The target is a PPOX class F420-dependent oxidoreductase from an Actinomycetota bacterium.

Target sequence: MIIDDLAAGKYISLATFKKDGTRVATPVWVTREGDHLYVITEANSGKAKRLRNSPRAQVAACDMRGTVTGEVVDAEAVLLDAQGTKEVVARVDAKYGLMAKVFGLRGKIAGLMGKAPEQVGIRISLQPQ

Starting minibinder: DPDFDEEEVYRRKEEAAERIIELEKRADAGDKEAEAELIREMEAFMAAFDEYNPGLMSDPDDD

Structure prediction before any mutation:
Amino acid sequence: MIIDDLAAGKYISLATFKKDGTRVATPVWVTREGDHLYVITEANSGKAKRLRNSPRAQVAACDMRGTVTGEVVDAEAVLLDAQGTKEVVARVDAKYGLMAKVFGLRGKIAGLMGKAPEQVGIRISLQPQ
Amino acid sequence: DPDFDEEEVYRRKEEAAERIIELEKRADAGDKEAEAELIREMEAFMAAFDEYNPGLMSDPDDD
């Protein structure tokens, strides 16, 4: 199944769209729960801003540099509330281990490095193929 | 880039994460040298992350 392929690797390319239609794609960590993919991002990120404007998205398997390695799939992506975000963080921690823990330490070290941005979860639903 | 070894980059990041976790434990226990090293290691970790995973956790707002 295509969702299995998307969730199997470490990264997907998540494309979101500016108001003028410009496509912006970046590599993101990805988790799966049921029939949805879940991603964490910073609440003030460009992708979060674009998704507040439009849920239109595209996803594809990619390498860590964002080079697409599989089929591009149309999707709908929506921002989650605080509870949903906490659940995605937990899944990311489970999948990505120590690297995710280090990301979580950004807030604790923020007094020495600046305040870490707030995170928000994204639920991705693949459109029918 | 034929010289890019993603597995090696990922492995080095995991090693850096292990060092950071250990440094954080020692800094919490009052070790000031560990605290200084933690700051340096964290800055390097985040810079390397942006270099090889642009936009992974954030991307610029450039409407």

All structures and binding outcomes here are computed predictions, and none has been measured in an experiment.

The first mutant pairs F4L with D59G, and its predicted binding outlook is strongly negative. In the starting design, our baseline, F4 rests against target M64 and R65, while D59 forms salt bridges with target K47 and R50. The edits shrink a hydrophobic side chain and remove a charge. The mutant has no reliable modelled placement, and either edit could be responsible.

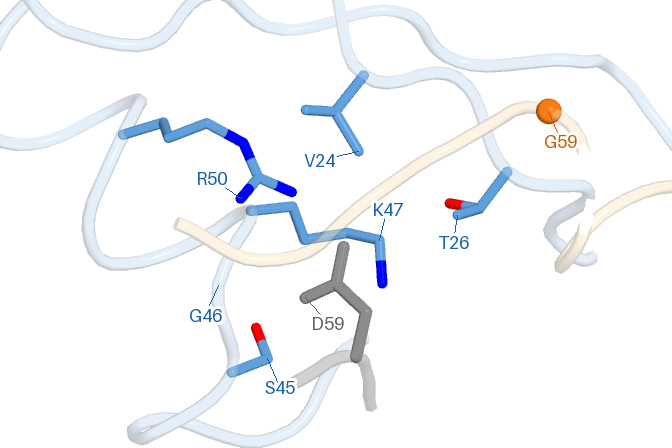
D59G, overlaid on the earlier design's pose near target G46, K47 and R50, with the old side chain gray, the new one orange and target residues blue. Dashes in these pictures mark polar contacts in a single prediction; some don't hold up in repeat predictions, and the text doesn't count them.

With Y10R and D61Y included, the binder is expected to fall far below the baseline. Binder Y10 lies against target K10, M64 and M99, and D61 pairs with target K49. An arginine beside a lysine and a broken salt bridge are both plausible costs, but no dependable pose emerges to show either.

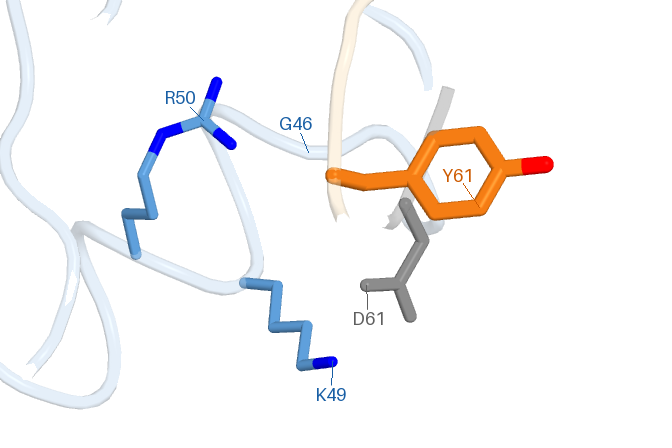
D61Y beside target G46, K49 and R50.

When it comes to I20A, predicted binding gets much worse. I20, on the binder's first helix, touches target V102. Alanine probably leaves a gap in this hydrophobic packing, although the mutant's position on the target is too uncertain to confirm it.

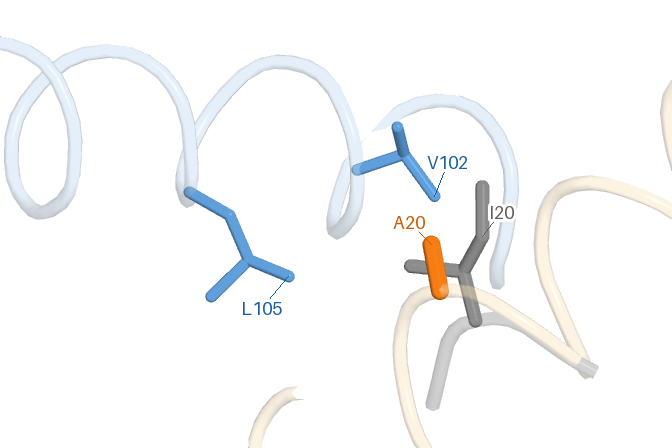
I20A with target V102 and L105.

For M46F with L56M, the computed outlook is positive. On the binder's second helix, F46 keeps the methionine's contacts with target F103 and R106 and also reaches V102. In the tail, M56 packs against target P27 and W29, giving up the leucine's V28 contact and backbone hydrogen bond to P27. The aromatic ring may fill its patch better, but the credit belongs to the pair. Both edits enter the baseline.

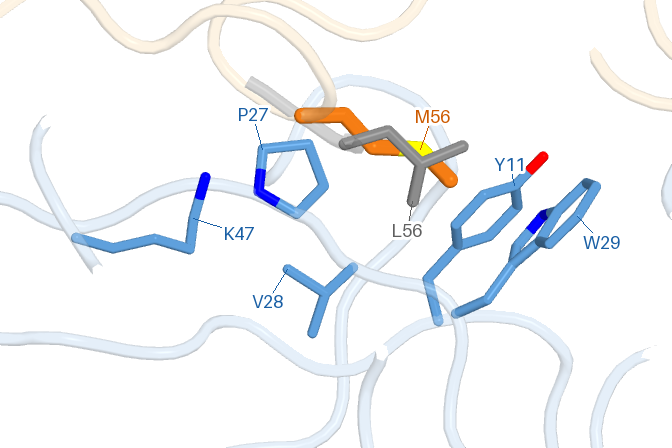
L56M among target Y11, P27, V28, W29 and K47.

A binder carrying E43W and D59W is predicted to underperform this new baseline by a wide margin. W43 settles against target M113, which the glutamate only grazes. W59 moves to target E42 and K115, abandoning the hydrogen bonds to G46 and K47 and the salt bridges with K47 and R50. Binder D62 and D63 pick up R50, apparently without compensating. The lost aspartate is the likelier cause, though it is not tested alone.

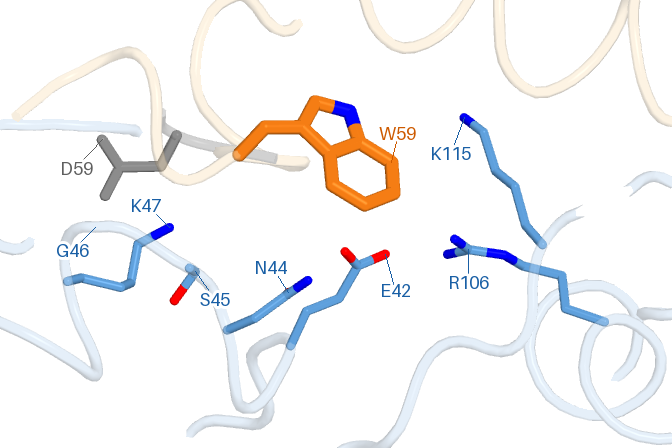
D59W with target E42, G46, K47 and K115.

With P60K, modelled binding stays about where it was. The proline in the binder's tail makes no lasting target contact, and the lysine merely brushes target G46, so there seems little to gain or lose. The baseline keeps P60.

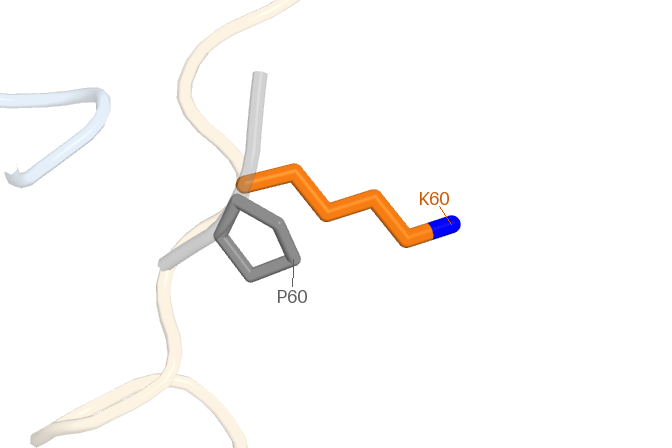
P60K, with no target residue near enough to be drawn.

The predicted outlook for F49M is neutral. Binder F49, on the second helix, touches target W29 and F103, whereas methionine retains only F103. A flexible hydrophobic side chain appears to be enough here, but with no clear gain, the edit is left behind.

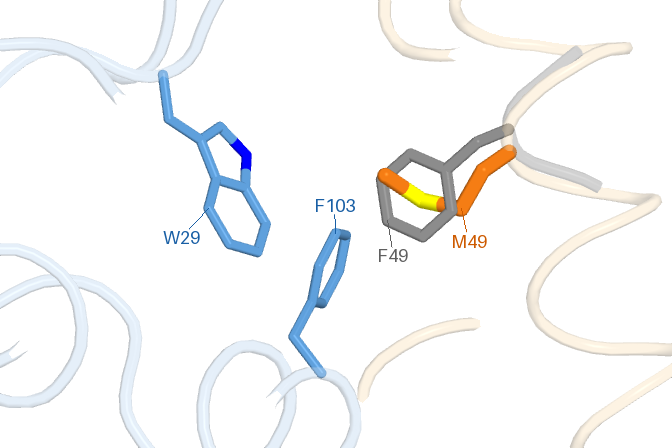
F49M next to target W29 and F103.

As long as A17Q is included, the binder is expected to trail the baseline badly. A17, on the first helix, sits against target L98 and M99. Glutamine is longer and polar, so it probably crowds a snug, greasy spot. This remains an inference, since the mutant finds no convincing pose.

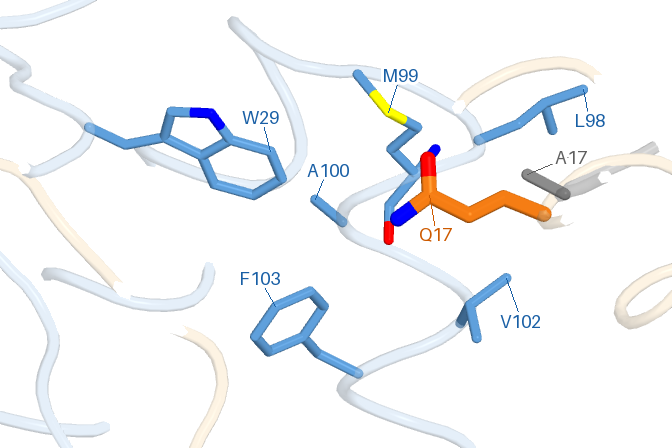
A17Q, overlaid on the earlier design's pose, near target L98, M99 and V102.

As for E43K, predicted binding hardly moves. The glutamate on the binder's second helix skims target M113, and the lysine skims L112 and M113. Tolerating a charge reversal suggests that this position lies at the rim of the interface. E43 stays.

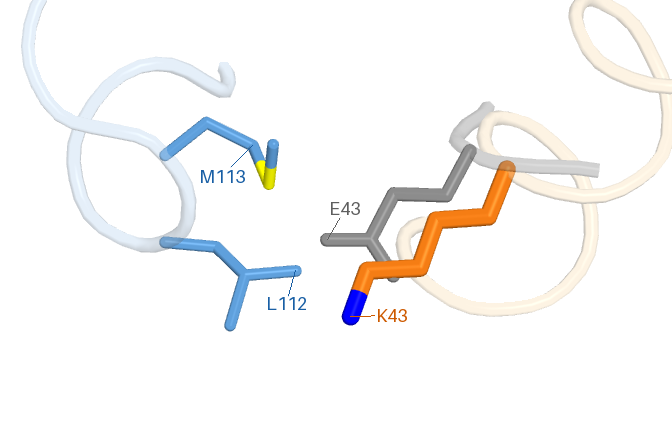
E43K beside target L112 and M113.

G55Y with D61E has a negative computed outlook. Binder G55 hydrogen-bonds through its backbone to target K47. Tyrosine instead packs among target W29, I40, V92 and F103 and hydrogen-bonds to Q119. E61 keeps its charge but loses the salt bridge to target K49, and binder M56 leaves target W29. The new contacts seem to come at the price of a rearranged tail.

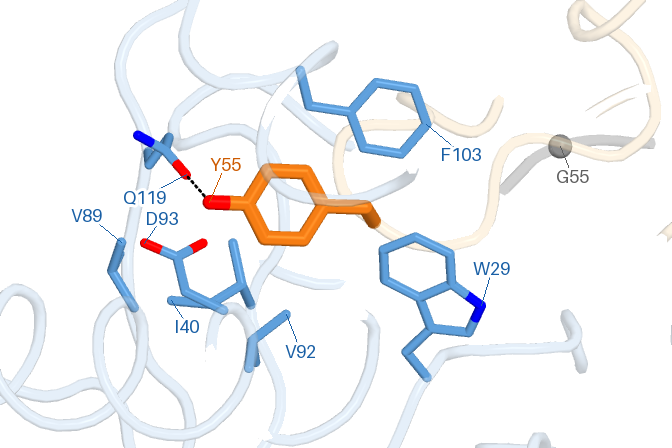
G55Y near target W29, I40, V92, F103 and Q119, with the old binder overlaid on the new pose.

With G55F alone, the binder is also predicted to underperform the baseline. The ring reaches target F103, but the backbone hydrogen bond to K47 again disappears. Glycine allows backbone shapes that other residues resist, which may explain why neither aromatic replacement suits this loop.

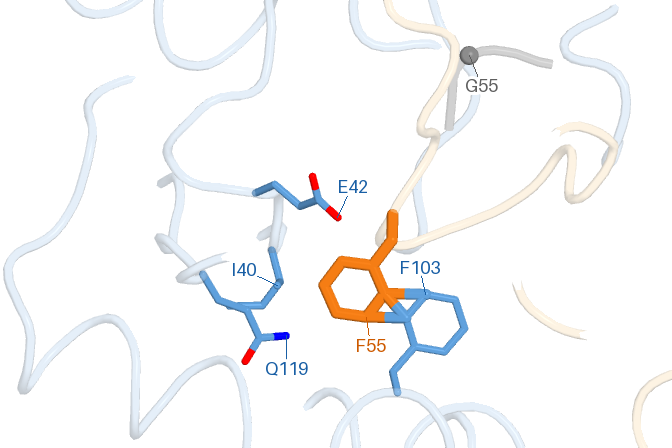
G55F near target I40, E42, F103 and Q119, with the old binder overlaid on the new pose.

When it comes to K13F, modelled binding gets better. Both side chains pack from the first helix onto target M99, but phenylalanine offers an uncharged aromatic face, a plausible better match for methionine. Further away, binder N53 trades its hydrogen bond to target M64 for contact with Y11, and binder M56 gains target V28. K13F joins the baseline.

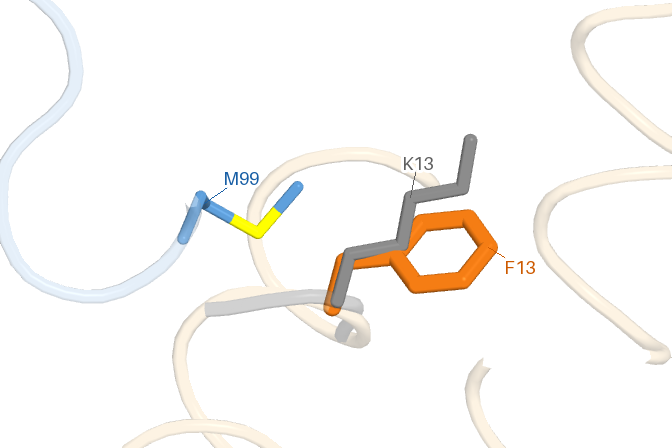
K13F against target M99.

For F4Y with F46M, the predicted outlook is negative. In the binder's opening loop, Y4 keeps target M64 but loses R65. Restoring methionine at binder position 46 preserves contact with target V102, F103 and R106, while nearby binder M42 exchanges L105 for V102. The result fits a preference for F46, but F4Y could equally account for it.

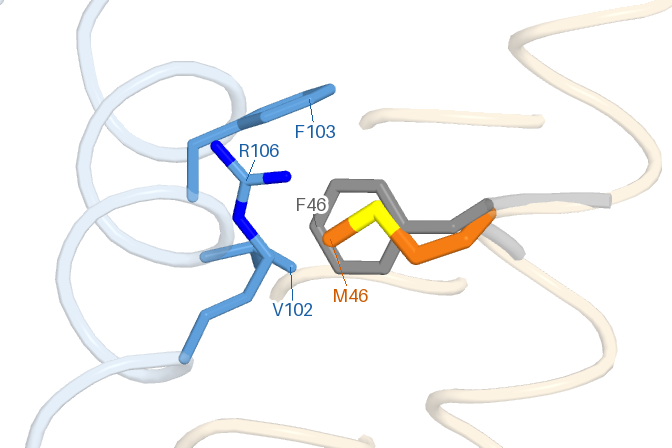
F46M with target V102, F103 and R106.

A binder with P54Y is expected to fall short of the baseline. The tail proline only grazes target T26, P27 and R65, and tyrosine grazes just T26 and P27. These contacts do not explain the drop, though proline's rigidity may help shape the loop.

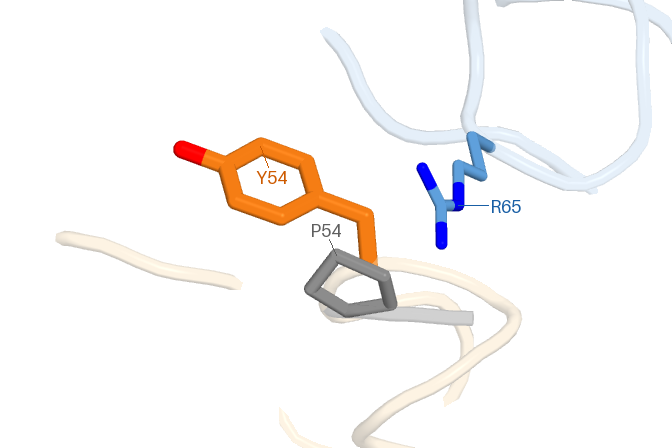
P54Y near target R65.

With E24Y and D62L, computed binding stays roughly level. On the first helix, Y24 keeps target L105 and trades the K108 salt bridge for packing on I109. In the tail, L62 gives up the salt bridge to target K18. Either these charge pairs matter little or the new packing offsets their loss. Neither edit is kept.

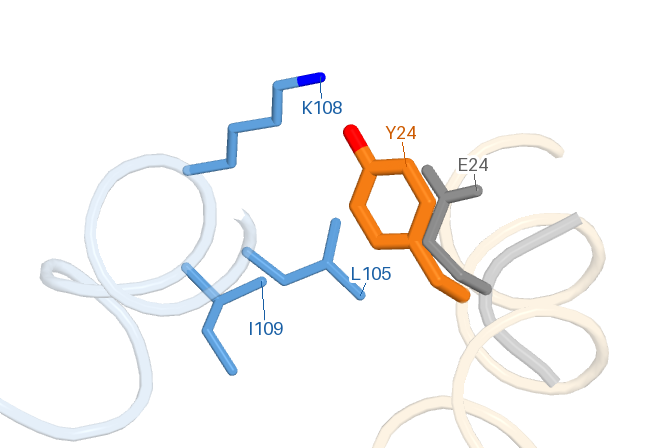
E24Y with target L105, K108 and I109.

The predicted outlook for D63Q is neutral. The binder's terminal aspartate has only marginal contact with target K18 and K49, and glutamine has no persistent partner. This charge appears dispensable, and the baseline is unchanged.

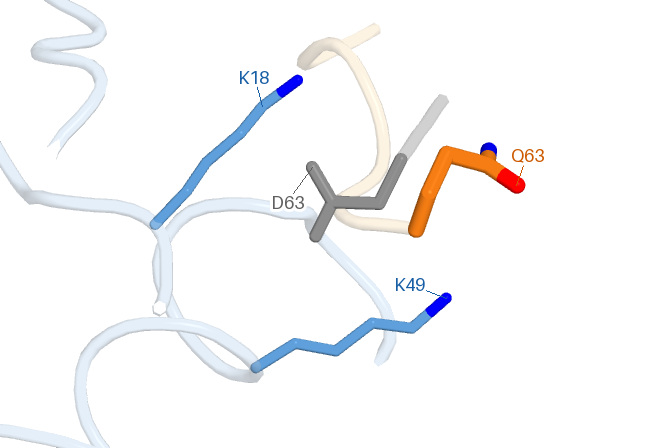
D63Q near target K18 and K49.

The best design overall carries K13F, M46F and L56M. It is predicted to bind far better than the start, with a confidently modelled interface.

Final minibinder: DPDFDEEEVYRRFEEAAERIIELEKRADAGDKEAEAELIREMEAFFAAFDEYNPGMMSDPDDD

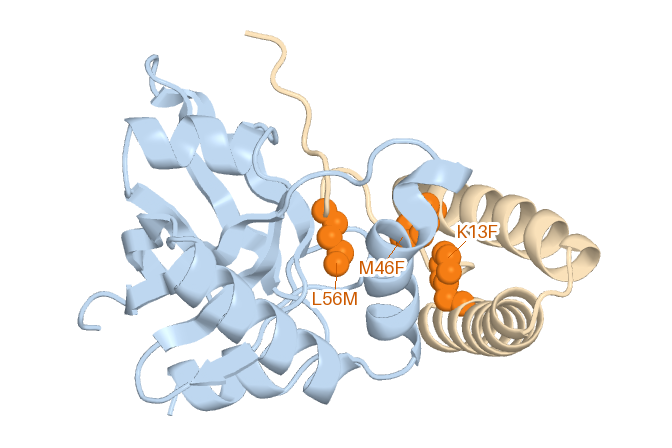
The final complex, with the target pale blue, the binder pale orange and the side chains that differ from the start as orange spheres.

Against this target, the predictions favor close hydrophobic packing from both binder helices onto target L98, M99, V102 and F103. That means an aromatic ring at binder position 13, a small side chain at 17 and a larger hydrophobic one at 20. F46 is favored together with M56, which lies against target Y11 and P27 through W29, while binder position 49 accepts phenylalanine or methionine. Binder F4 and Y10, which cover target M64, are prudent to keep, although neither is tested alone.

In the tail, the predictions favor G55 and P54, and most likely aspartates at 59 and 61 facing target K47, K49 and R50, though those acids change only in paired edits. Binder positions 43, 60 and 63 look more forgiving, as do 24 and 62 when changed together. The edits to avoid are those that crowd position 17, hollow out position 20 or put aromatic rings at 54 and 55, even where a ring makes new contacts.